# Designing a minibinder for a pyrimidine nucleoside phosphorylase C-terminal domain-containing protein

The target is a pyrimidine nucleoside phosphorylase C-terminal domain-containing protein from unclassified Ignavibacteria.

Target sequence: MKRNEYGILVQIKAKFDSTCIETGDAIKKGDPILWAKGTKQLYCMDSKEAQNYFEAKFDEEILSPSQKYY

Starting binder sequence: HGKYYLLYMGKSAKEIFESVKKEFEKRGVTFKAEAFPTSSSTTYFLYIRSKNKAVRFFLSDRPRKKSRLNDVPLSEFKSVKDVVEYAEAKLRQ

Folding the sequences together gives this model.
């Protein structure tokens, strides 16, 4: 579970046209994004926040896959 | 026309992404790779891990989103081979 200053981030498809809080880039309905759950804070996949999110996620998947199945 | 390509080393972001994936598959190192297509562009992320070292690639086909290996812009490399060699050197440090 990944967190930032706004809360827990989840990967979703955008439900509306919107704007990335970090980069200001346009987000179109249907785009893959990160959402700080329970807020209006959205991150496009080009954002530094998205890079940090996927780095941490991939680290977890690579380094501790067997612990997940106990 | 609303479509354009940013090329590094004569290759698109997609071509570089696929070439780097192949090179690291051949080397047997652990990595994860994802492509995130949107309505206007595609972002590619590659994360390579060896022991306690890691290398991350960020690639985009948008001109103003600079593709890079860690913090090094891909424009500083002359070939995909040089990119892979630099990444391997970082993994061995």
């Amino acid at each position: 579970m990944k967190r930032n200053e706004y809360g827990i981030l989840v990967q979703i498809k955008a439900k509306f046209d919107s704007t990335c809080i970090e980069t200001g880039d346009a987000i179109k309905k249907g785009d893959p994004i990160l959402w700080a759950k329970g807020t209006k804070q959205l991150y496009c996949m080009d954002s530094k926040e998205a890079q940090n999110y996927f780095e941490a996620k991939f680290d977890e998947e690579i380094l501790s896959p067997s612990q997940k199945y106990y | 026309h609303g479509k354009y390509y940013l090329l590094y080393m004569g290759k698109s972001a997609k071509e570089i992404f696929e070439s780097v994936k192949k090179e690291f598959e051949k080397r047997g190192v652990t990595f994860k790779a994802e492509a995130f297509p949107t309505s206007s562009s595609t972002t590619y992320f590659l994360y390579i891990r060896s022991k306690n070292k890691a290398v991350r690639f960020f690639l985009s086909d948008r001109p103003r989103k600079k593709s890079r290996l860690n913090d090094v812009p891909l424009s500083e490399f002359k070939s995909v081979k040089d990119v892979v060699e630099y990444a391997e050197a970082k993994l061995r440090q």

Nothing here was measured experimentally; all structures and binding effects are computational predictions.

## Mutant 1

Should the binder swaps F45M and R56E be considered a gain of binding over the parent sequence, meaning the best design so far? No, the mutant is predicted to lose binding, and the parent stays.

In the binder's second strand, F45 lies against target helix residues F54, E55 and F58. Methionine keeps F54 but shifts toward A50 and Q51. In the third strand, R56 forms a salt bridge with target E55, whereas glutamate sets one negative charge beside another. Either swap could be responsible.

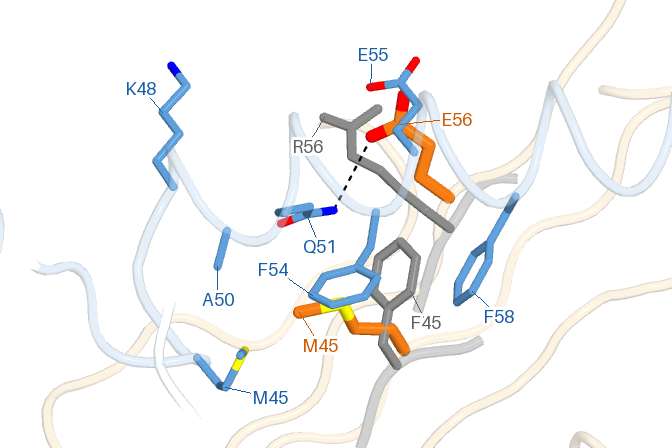
F45M and R56E near target K48, A50, Q51, F54, E55 and F58, with old side chains gray, new ones orange and target residues blue. These views use one predicted model apiece and draw its polar contacts as dashes; only those that persist from model to model count as bonds in the text.

## Mutant 2

Do E34D and P37R make the binder–target association less stable? Yes, it is predicted to become less stable, so neither is kept.

Both sit in the first strand. E34 touches target F58, but the shorter aspartate finds no steady partner. Position 37 only grazes target P32 as either residue. Binder T30 and Y47 also lose target I62, and T43 loses target M45, suggesting a wider loosening.

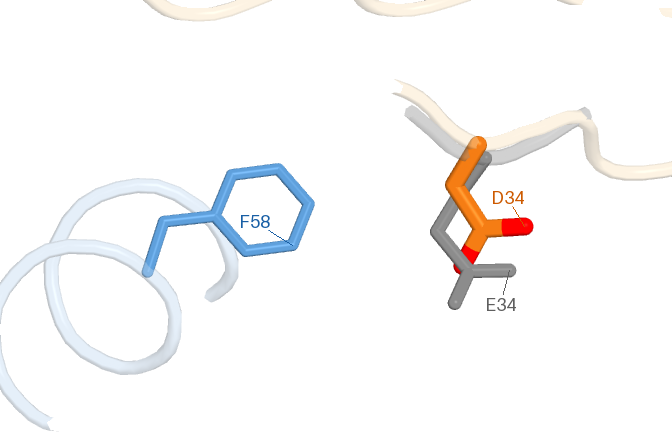
E34D beside target F58.

## Mutant 3

Does the mutant with K32A and K65A lose or gain affinity? It gains predicted affinity and becomes the parent sequence.

In the first strand, alanine 32 keeps target F58 but gives up I62 and the lysine's salt bridge to E61. Loop position 65 touches target D46 before and after. Elsewhere, binder E34 gains a salt bridge to target K57, and F36 reaches target Q11. Trimming the flexible lysines may help neighbors settle, though neither swap can be credited alone.

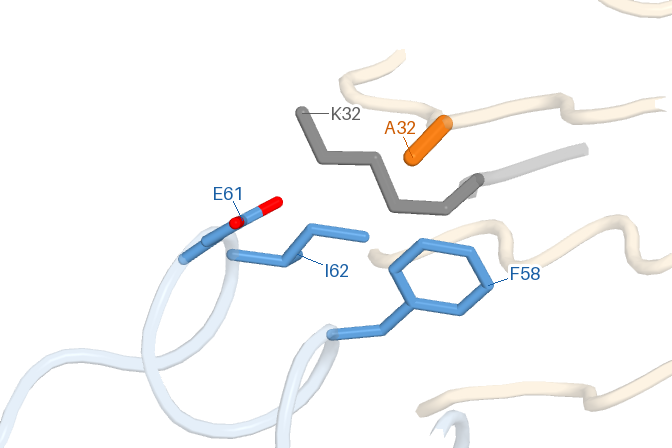
K32A with target F58, E61 and I62.

## Mutant 4

Would you keep Y47G or drop it? Either way, predicted binding hardly shifts, and the parent retains its tyrosine.

In this parent's model, second-strand Y47 rests only against target F58, and glycine just brushes F58 and I62. Binder E34 loses target F58, while T43 trades its hydrogen bond to target D46 for simple contact and S60 also meets D46. The ring appears dispensable at this stage.

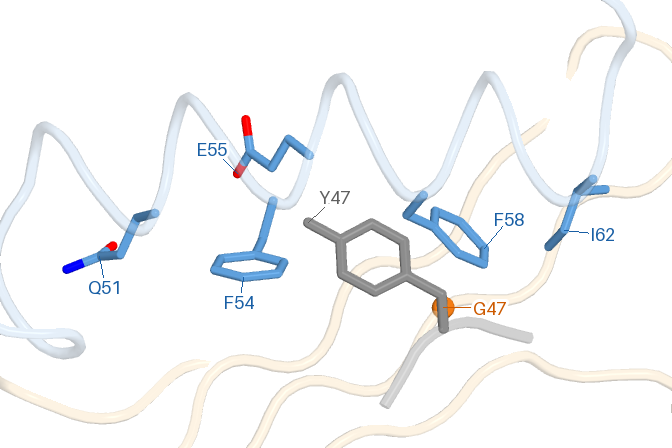
Y47G with target Q51, F54, E55, F58 and I62.

## Mutant 5

Is T43A deleterious to binding of the target? No, it is computed to be neutral, and the parent is unchanged.

Second-strand T43 touches target M45 and hydrogen-bonds to D46. Alanine cannot make that bond but still touches both residues, and binder S60 comes into contact with D46. A close fit may matter more here than the hydroxyl.

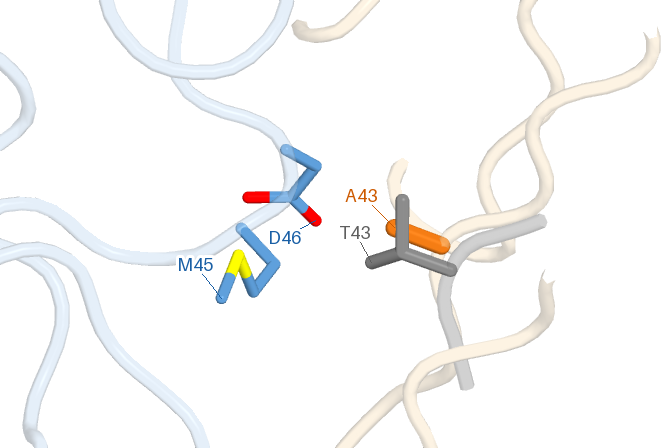
T43A beside target M45 and D46.

## Mutant 6

Does R68Y count as a gain-of-binding swap? No, it loses binding in the prediction and is set aside.

Loop residue R68 hydrogen-bonds to target Q51, despite lying near the positive K48. Tyrosine removes that charge conflict but makes no steady target contact, and binder F36 loses target Q11. Reaching Q51 seems worth the nearby like charge.

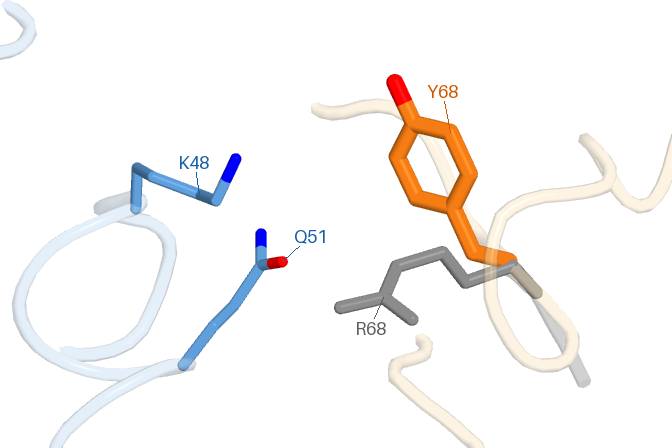
R68Y near target K48 and Q51.

## Mutant 7

Do T43R and R49H destabilize the association? Yes, the predicted association is far less stable, and both are discarded.

In the parent's second strand, T43 sits against target M45 and D46, and R49 lies along target I62 and L63. The mutant cannot be placed reliably on the target, so its contacts are unknown. Arginine may be too large for position 43, but R49H could also contribute.

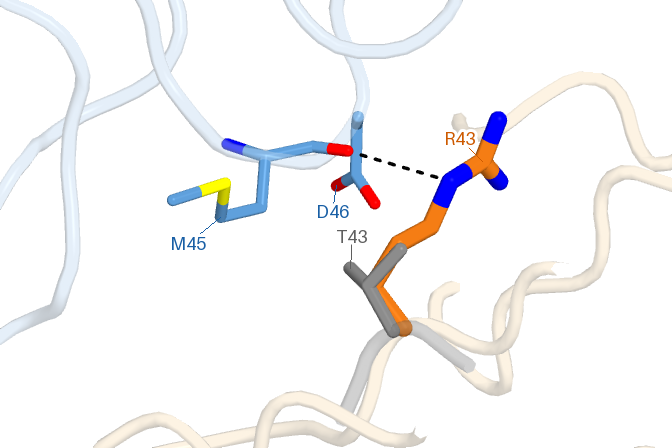
T43R with target M45 and D46.

## Mutant 8

Does F36V lose or gain affinity relative to the parent sequence? Neither, according to the prediction, so F36 stays.

This first-strand ring touches target Q11 and the nonpolar P32, M45 and F54. Valine lets go of Q11 but keeps the nonpolar group. Binder S39 adds a hydrogen bond to target D31, and binder F45 reaches target A50, perhaps offsetting the smaller side chain.

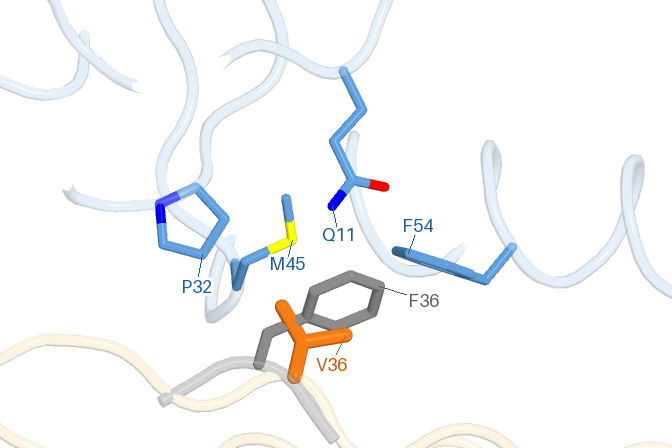
F36V among target Q11, P32, M45 and F54.

## Mutant 9

Would you keep F36L or drop it? Drop it; predicted binding suffers badly.

Leucine holds target M45 and F54 but loses both Q11 and P32. The gains at binder S39 and F45 match those seen with valine. Since phenylalanine and valine both touch P32, that contact may be the difference, although it is a small change for so large a loss. Hydrophobicity alone is apparently insufficient.

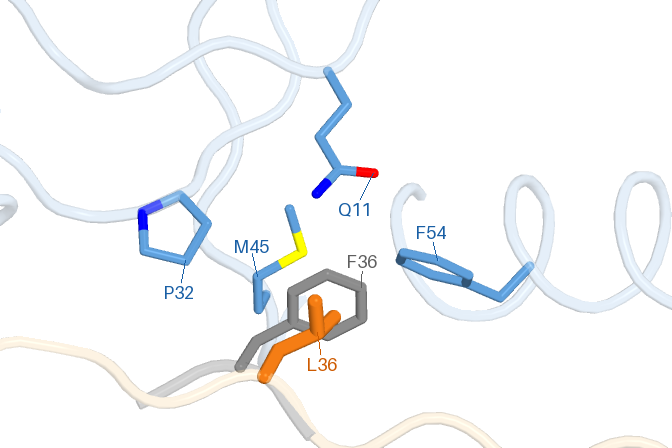
F36L among target Q11, P32, M45 and F54.

## Mutant 10

Is A65N deleterious to binding? Yes, it is predicted to be deleterious, and alanine remains.

In this binder loop, asparagine keeps the alanine's contact with target D46 and adds a hydrogen bond to it. The contacts do not explain the loss. One possibility is that the bond fails to repay the cost of stripping water from the polar groups.

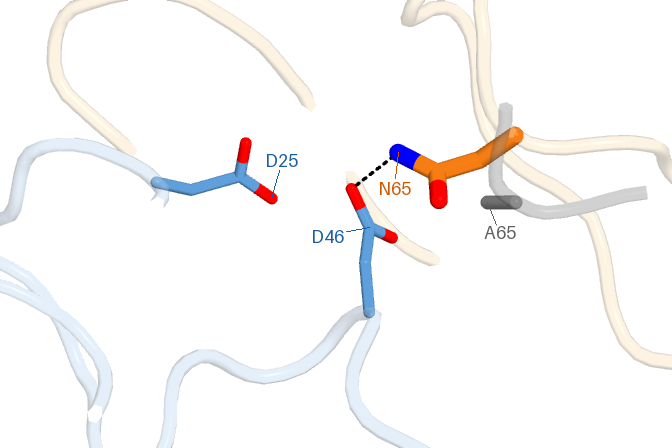
A65N near target D25 and D46.

## Mutant 11

Should the mutant with P37S and F58Y be considered a gain of binding? No, modelled binding declines, and the parent stands.

Serine 37, like proline, only skims target P32. In the third strand, binder F58 lies against target D46 and Q51; tyrosine keeps both and adds hydrogen bonds to the side chain and backbone of D46. However, binder T38 loses target P32, and S39 loses its backbone hydrogen bond to D31. Replacing the rigid proline may unsettle that loop, or the tyrosine may shift the fit.

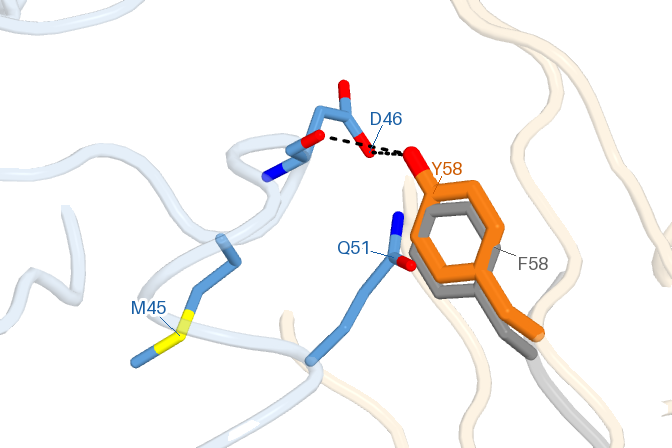
F58Y with target M45, D46 and Q51.

## Mutant 12

Do A32Q and T43R make the association less stable? Yes, far less stable in the prediction, so both are dropped.

The swaps enlarge A32, beside target F58, and T43, beside target M45 and D46. No trustworthy arrangement of the complex emerges. T43R is shared with mutant 7, which strengthens the suspicion of crowding there, although it never appears alone.

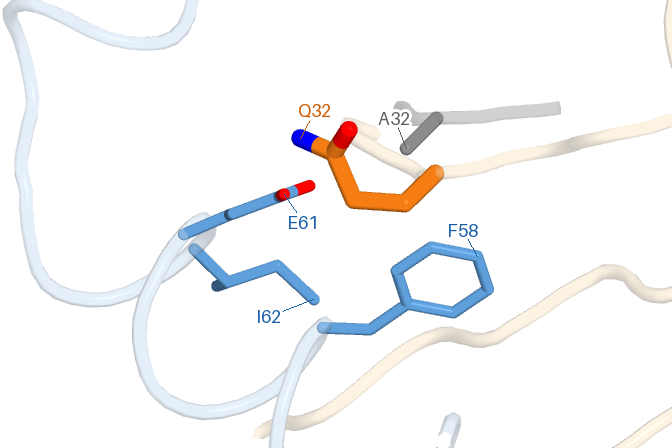
A32Q near target F58, E61 and I62.

## Mutant 13

Does the mutant with T38S and T43S lose or gain affinity? It gains computed affinity, and both swaps enter the parent sequence.

Each removes a methyl group and preserves a hydroxyl. Loop residue S38 still touches target D31 and P32, while S43 still touches target M45 and hydrogen-bonds to D46. Binder S39 gains a hydrogen bond to D31. Less bulk may let these polar groups fit better, though the two swaps' contributions cannot be separated.

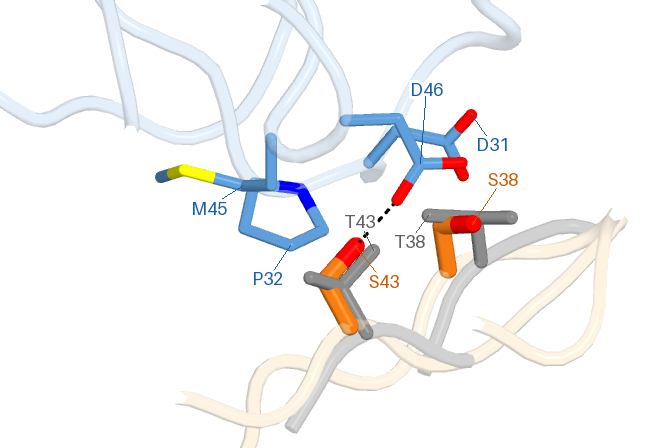
T38S and T43S with target D31, P32, M45 and D46.

## Mutant 14

Would you keep D61T or drop it? Keep it; predicted binding improves, and this becomes the parent sequence.

Neither residue at this loop position contacts the target steadily. Binder F45 gains target M45, while E34 loses its salt bridge to target K57 and S38 loses target P32. These changes do not clearly explain the gain. Removing a negative charge may suit the acidic target surface around D25 and D46, or may reshape the loop.

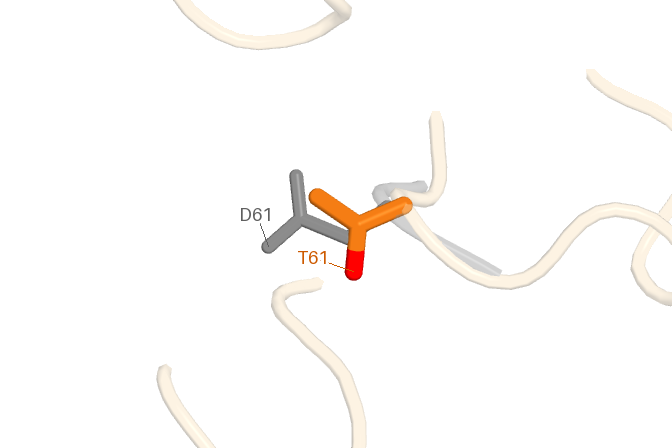
D61T, with no target residue close enough to be drawn.

## Mutant 15

Are F31N and E34D deleterious to binding? Yes, they are predicted to be severely deleterious, and the parent is retained.

These first-strand residues make only glancing contacts, F31 with target I62 and E34 with target F54 and F58. Yet the mutant has no dependable binding geometry. Asparagine and aspartate are both poor strand formers, so damage to the binder's own sheet is plausible. E34D also accompanies the loss in mutant 2.

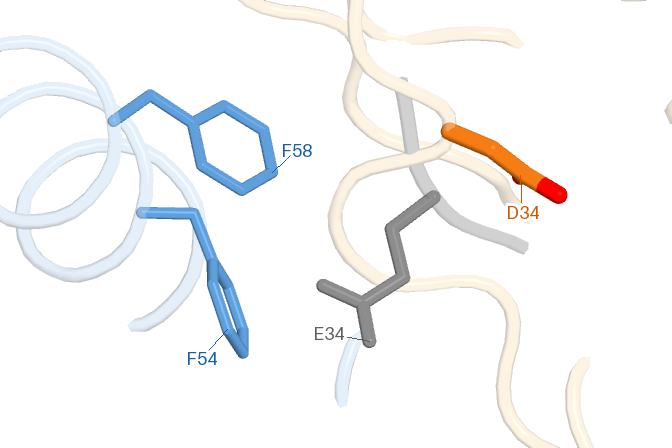
E34D laid onto the parent's pose, near target F54 and F58.

## Mutant 16

Do S12T and Y47K give a gain of binding? No, the model indicates a loss, and neither is carried forward.

Loop position 12 has no steady target contact either way. In the current parent, Y47 spans target E55, F58, D59 and I62, and hydrogen-bonds to D59. Lysine forms salt bridges with E55 and D59 but lacks the broad ring. Binder S38 regains target P32 and S43 bonds to the backbone of target M45, but E34 now sits near the like-charged target E61.

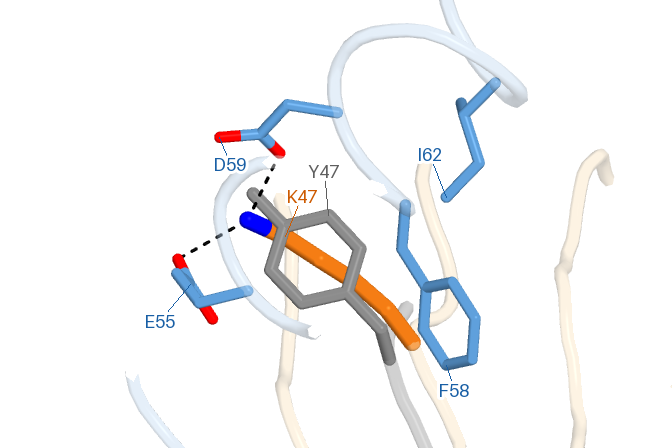
Y47K with target E55, F58, D59 and I62.

## Mutant 17

Do K22R and Y47K make the association less stable? Yes, predicted stability falls, and the parent stays.

Position 22, in the first helix, has no steady target contact before or after. K47 touches target F58 and I62 and forms a salt bridge with D59, but misses E55. Binder E34 regains target K57 yet again approaches E61.

Y47K is common to both of these losses, making it the likely cause. Since glycine was tolerated in an earlier parent, the trouble may be lysine's charge beside nonpolar residues as much as the missing ring.

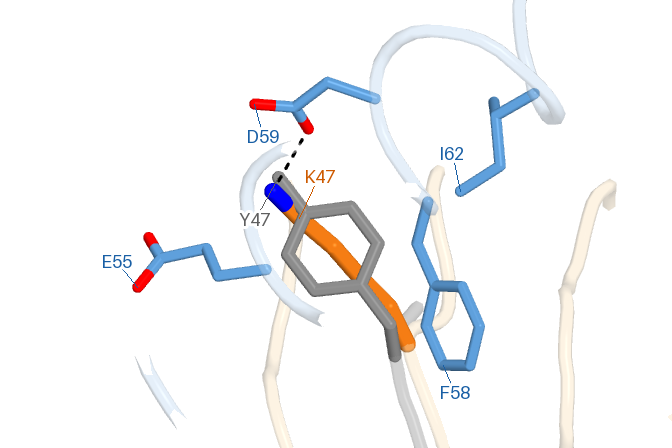
Y47K beside target E55, F58, D59 and I62.

## Mutant 18

Does the mutant with E34L and A65F lose or gain affinity? It loses a great deal of predicted affinity and is discarded.

In the parent, E34 lightly touches target F54 and F58, and A65 sits against target D46. The mutant's placement is too uncertain to assign contacts. Leucine might seem suited to aromatic neighbors, whereas a bulky phenylalanine is an awkward partner for aspartate, but either swap could be at fault.

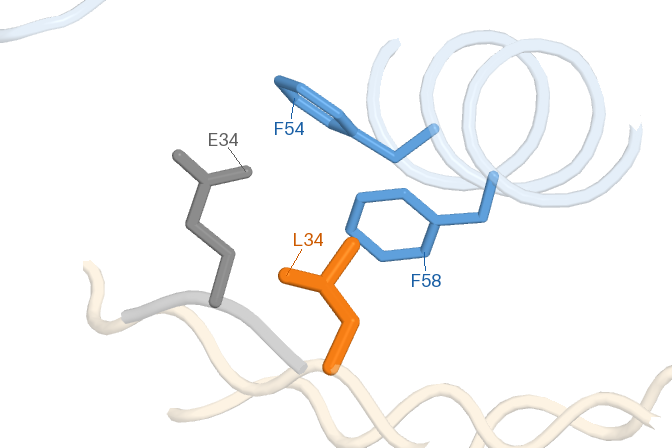
E34L laid onto the parent's pose, near target F54 and F58.

## Mutant 19

Would you keep the mutant with F58M and R68K or drop it? Drop it; predicted binding suffers greatly.

Methionine at binder position 58 keeps target Q51 but loses D46. K68 reproduces the arginine's hydrogen bond to Q51 and its proximity to K48. Elsewhere, binder R49 loses target I62, while S38 regains target P32. The contacts point more toward the lost ring, although the swaps are not tested separately.

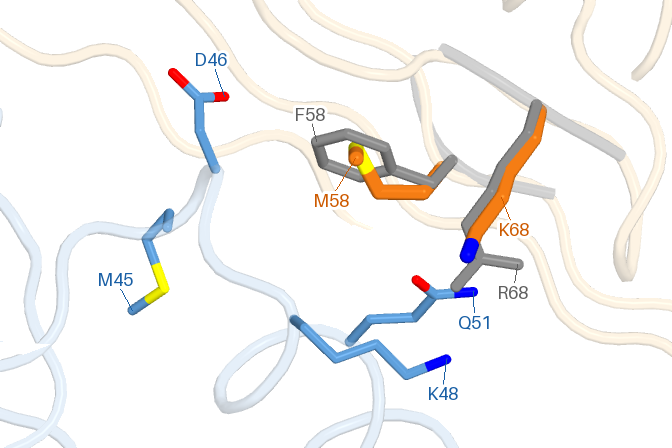
F58M and R68K with target M45, D46, K48 and Q51.

## What this target wants from a binder

The best design is mutant 14, carrying K32A, T38S, T43S, D61T and K65A. It is predicted to bind far better than the starting design, and its interface is modelled with confidence.

Final binder sequence: HGKYYLLYMGKSAKEIFESVKKEFEKRGVTFAAEAFPSSSSTSYFLYIRSKNKAVRFFLSTRPRAKSRLNDVPLSEFKSVKDVVEYAEAKLRQ

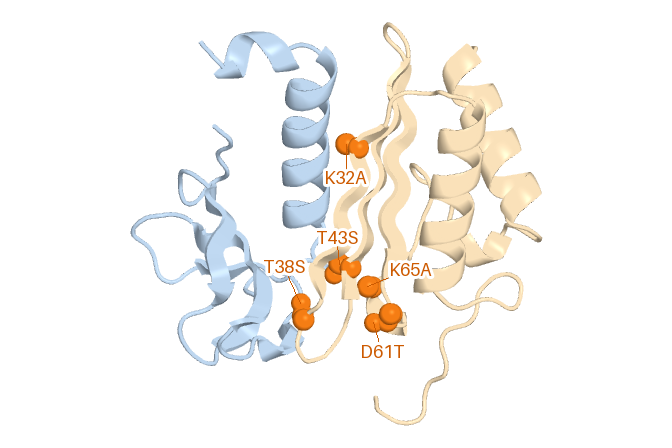
The whole final complex, with the target pale blue, the binder pale orange and side chains that differ from the start as orange spheres.

The predictions favor a nonpolar center on the binder's sheet. Binder F36 and F45 cover target M45 and F54, with F36 also reaching P32; valine is tolerated at 36. Binder Y47 and R49 lie along the target helix around I62 and pair with D59, while binder F58 rests against target D46 and Q51.

Around that center, they favor small side chains: alanine at binder positions 32 and 65, and serine at 38 and 43. Binder S39 hydrogen-bonds to target D31, and S41, S43 and S60 to target D46. Arginines serve the polar rim, with binder R56 meeting target E55, R62 and R64 meeting D25, and R68 meeting Q51. Uncharged threonine is preferred to aspartate at binder position 61.

The predictions argue against leucine at binder position 36, asparagine at 65 and tyrosine at 68. From combined swaps, they also caution against arginine at 43, lysine at 47, bulk at 65, a negative charge at 56, and replacing binder E34, F45 or F58. An added hydrogen bond or salt bridge does not by itself improve predicted binding to this target.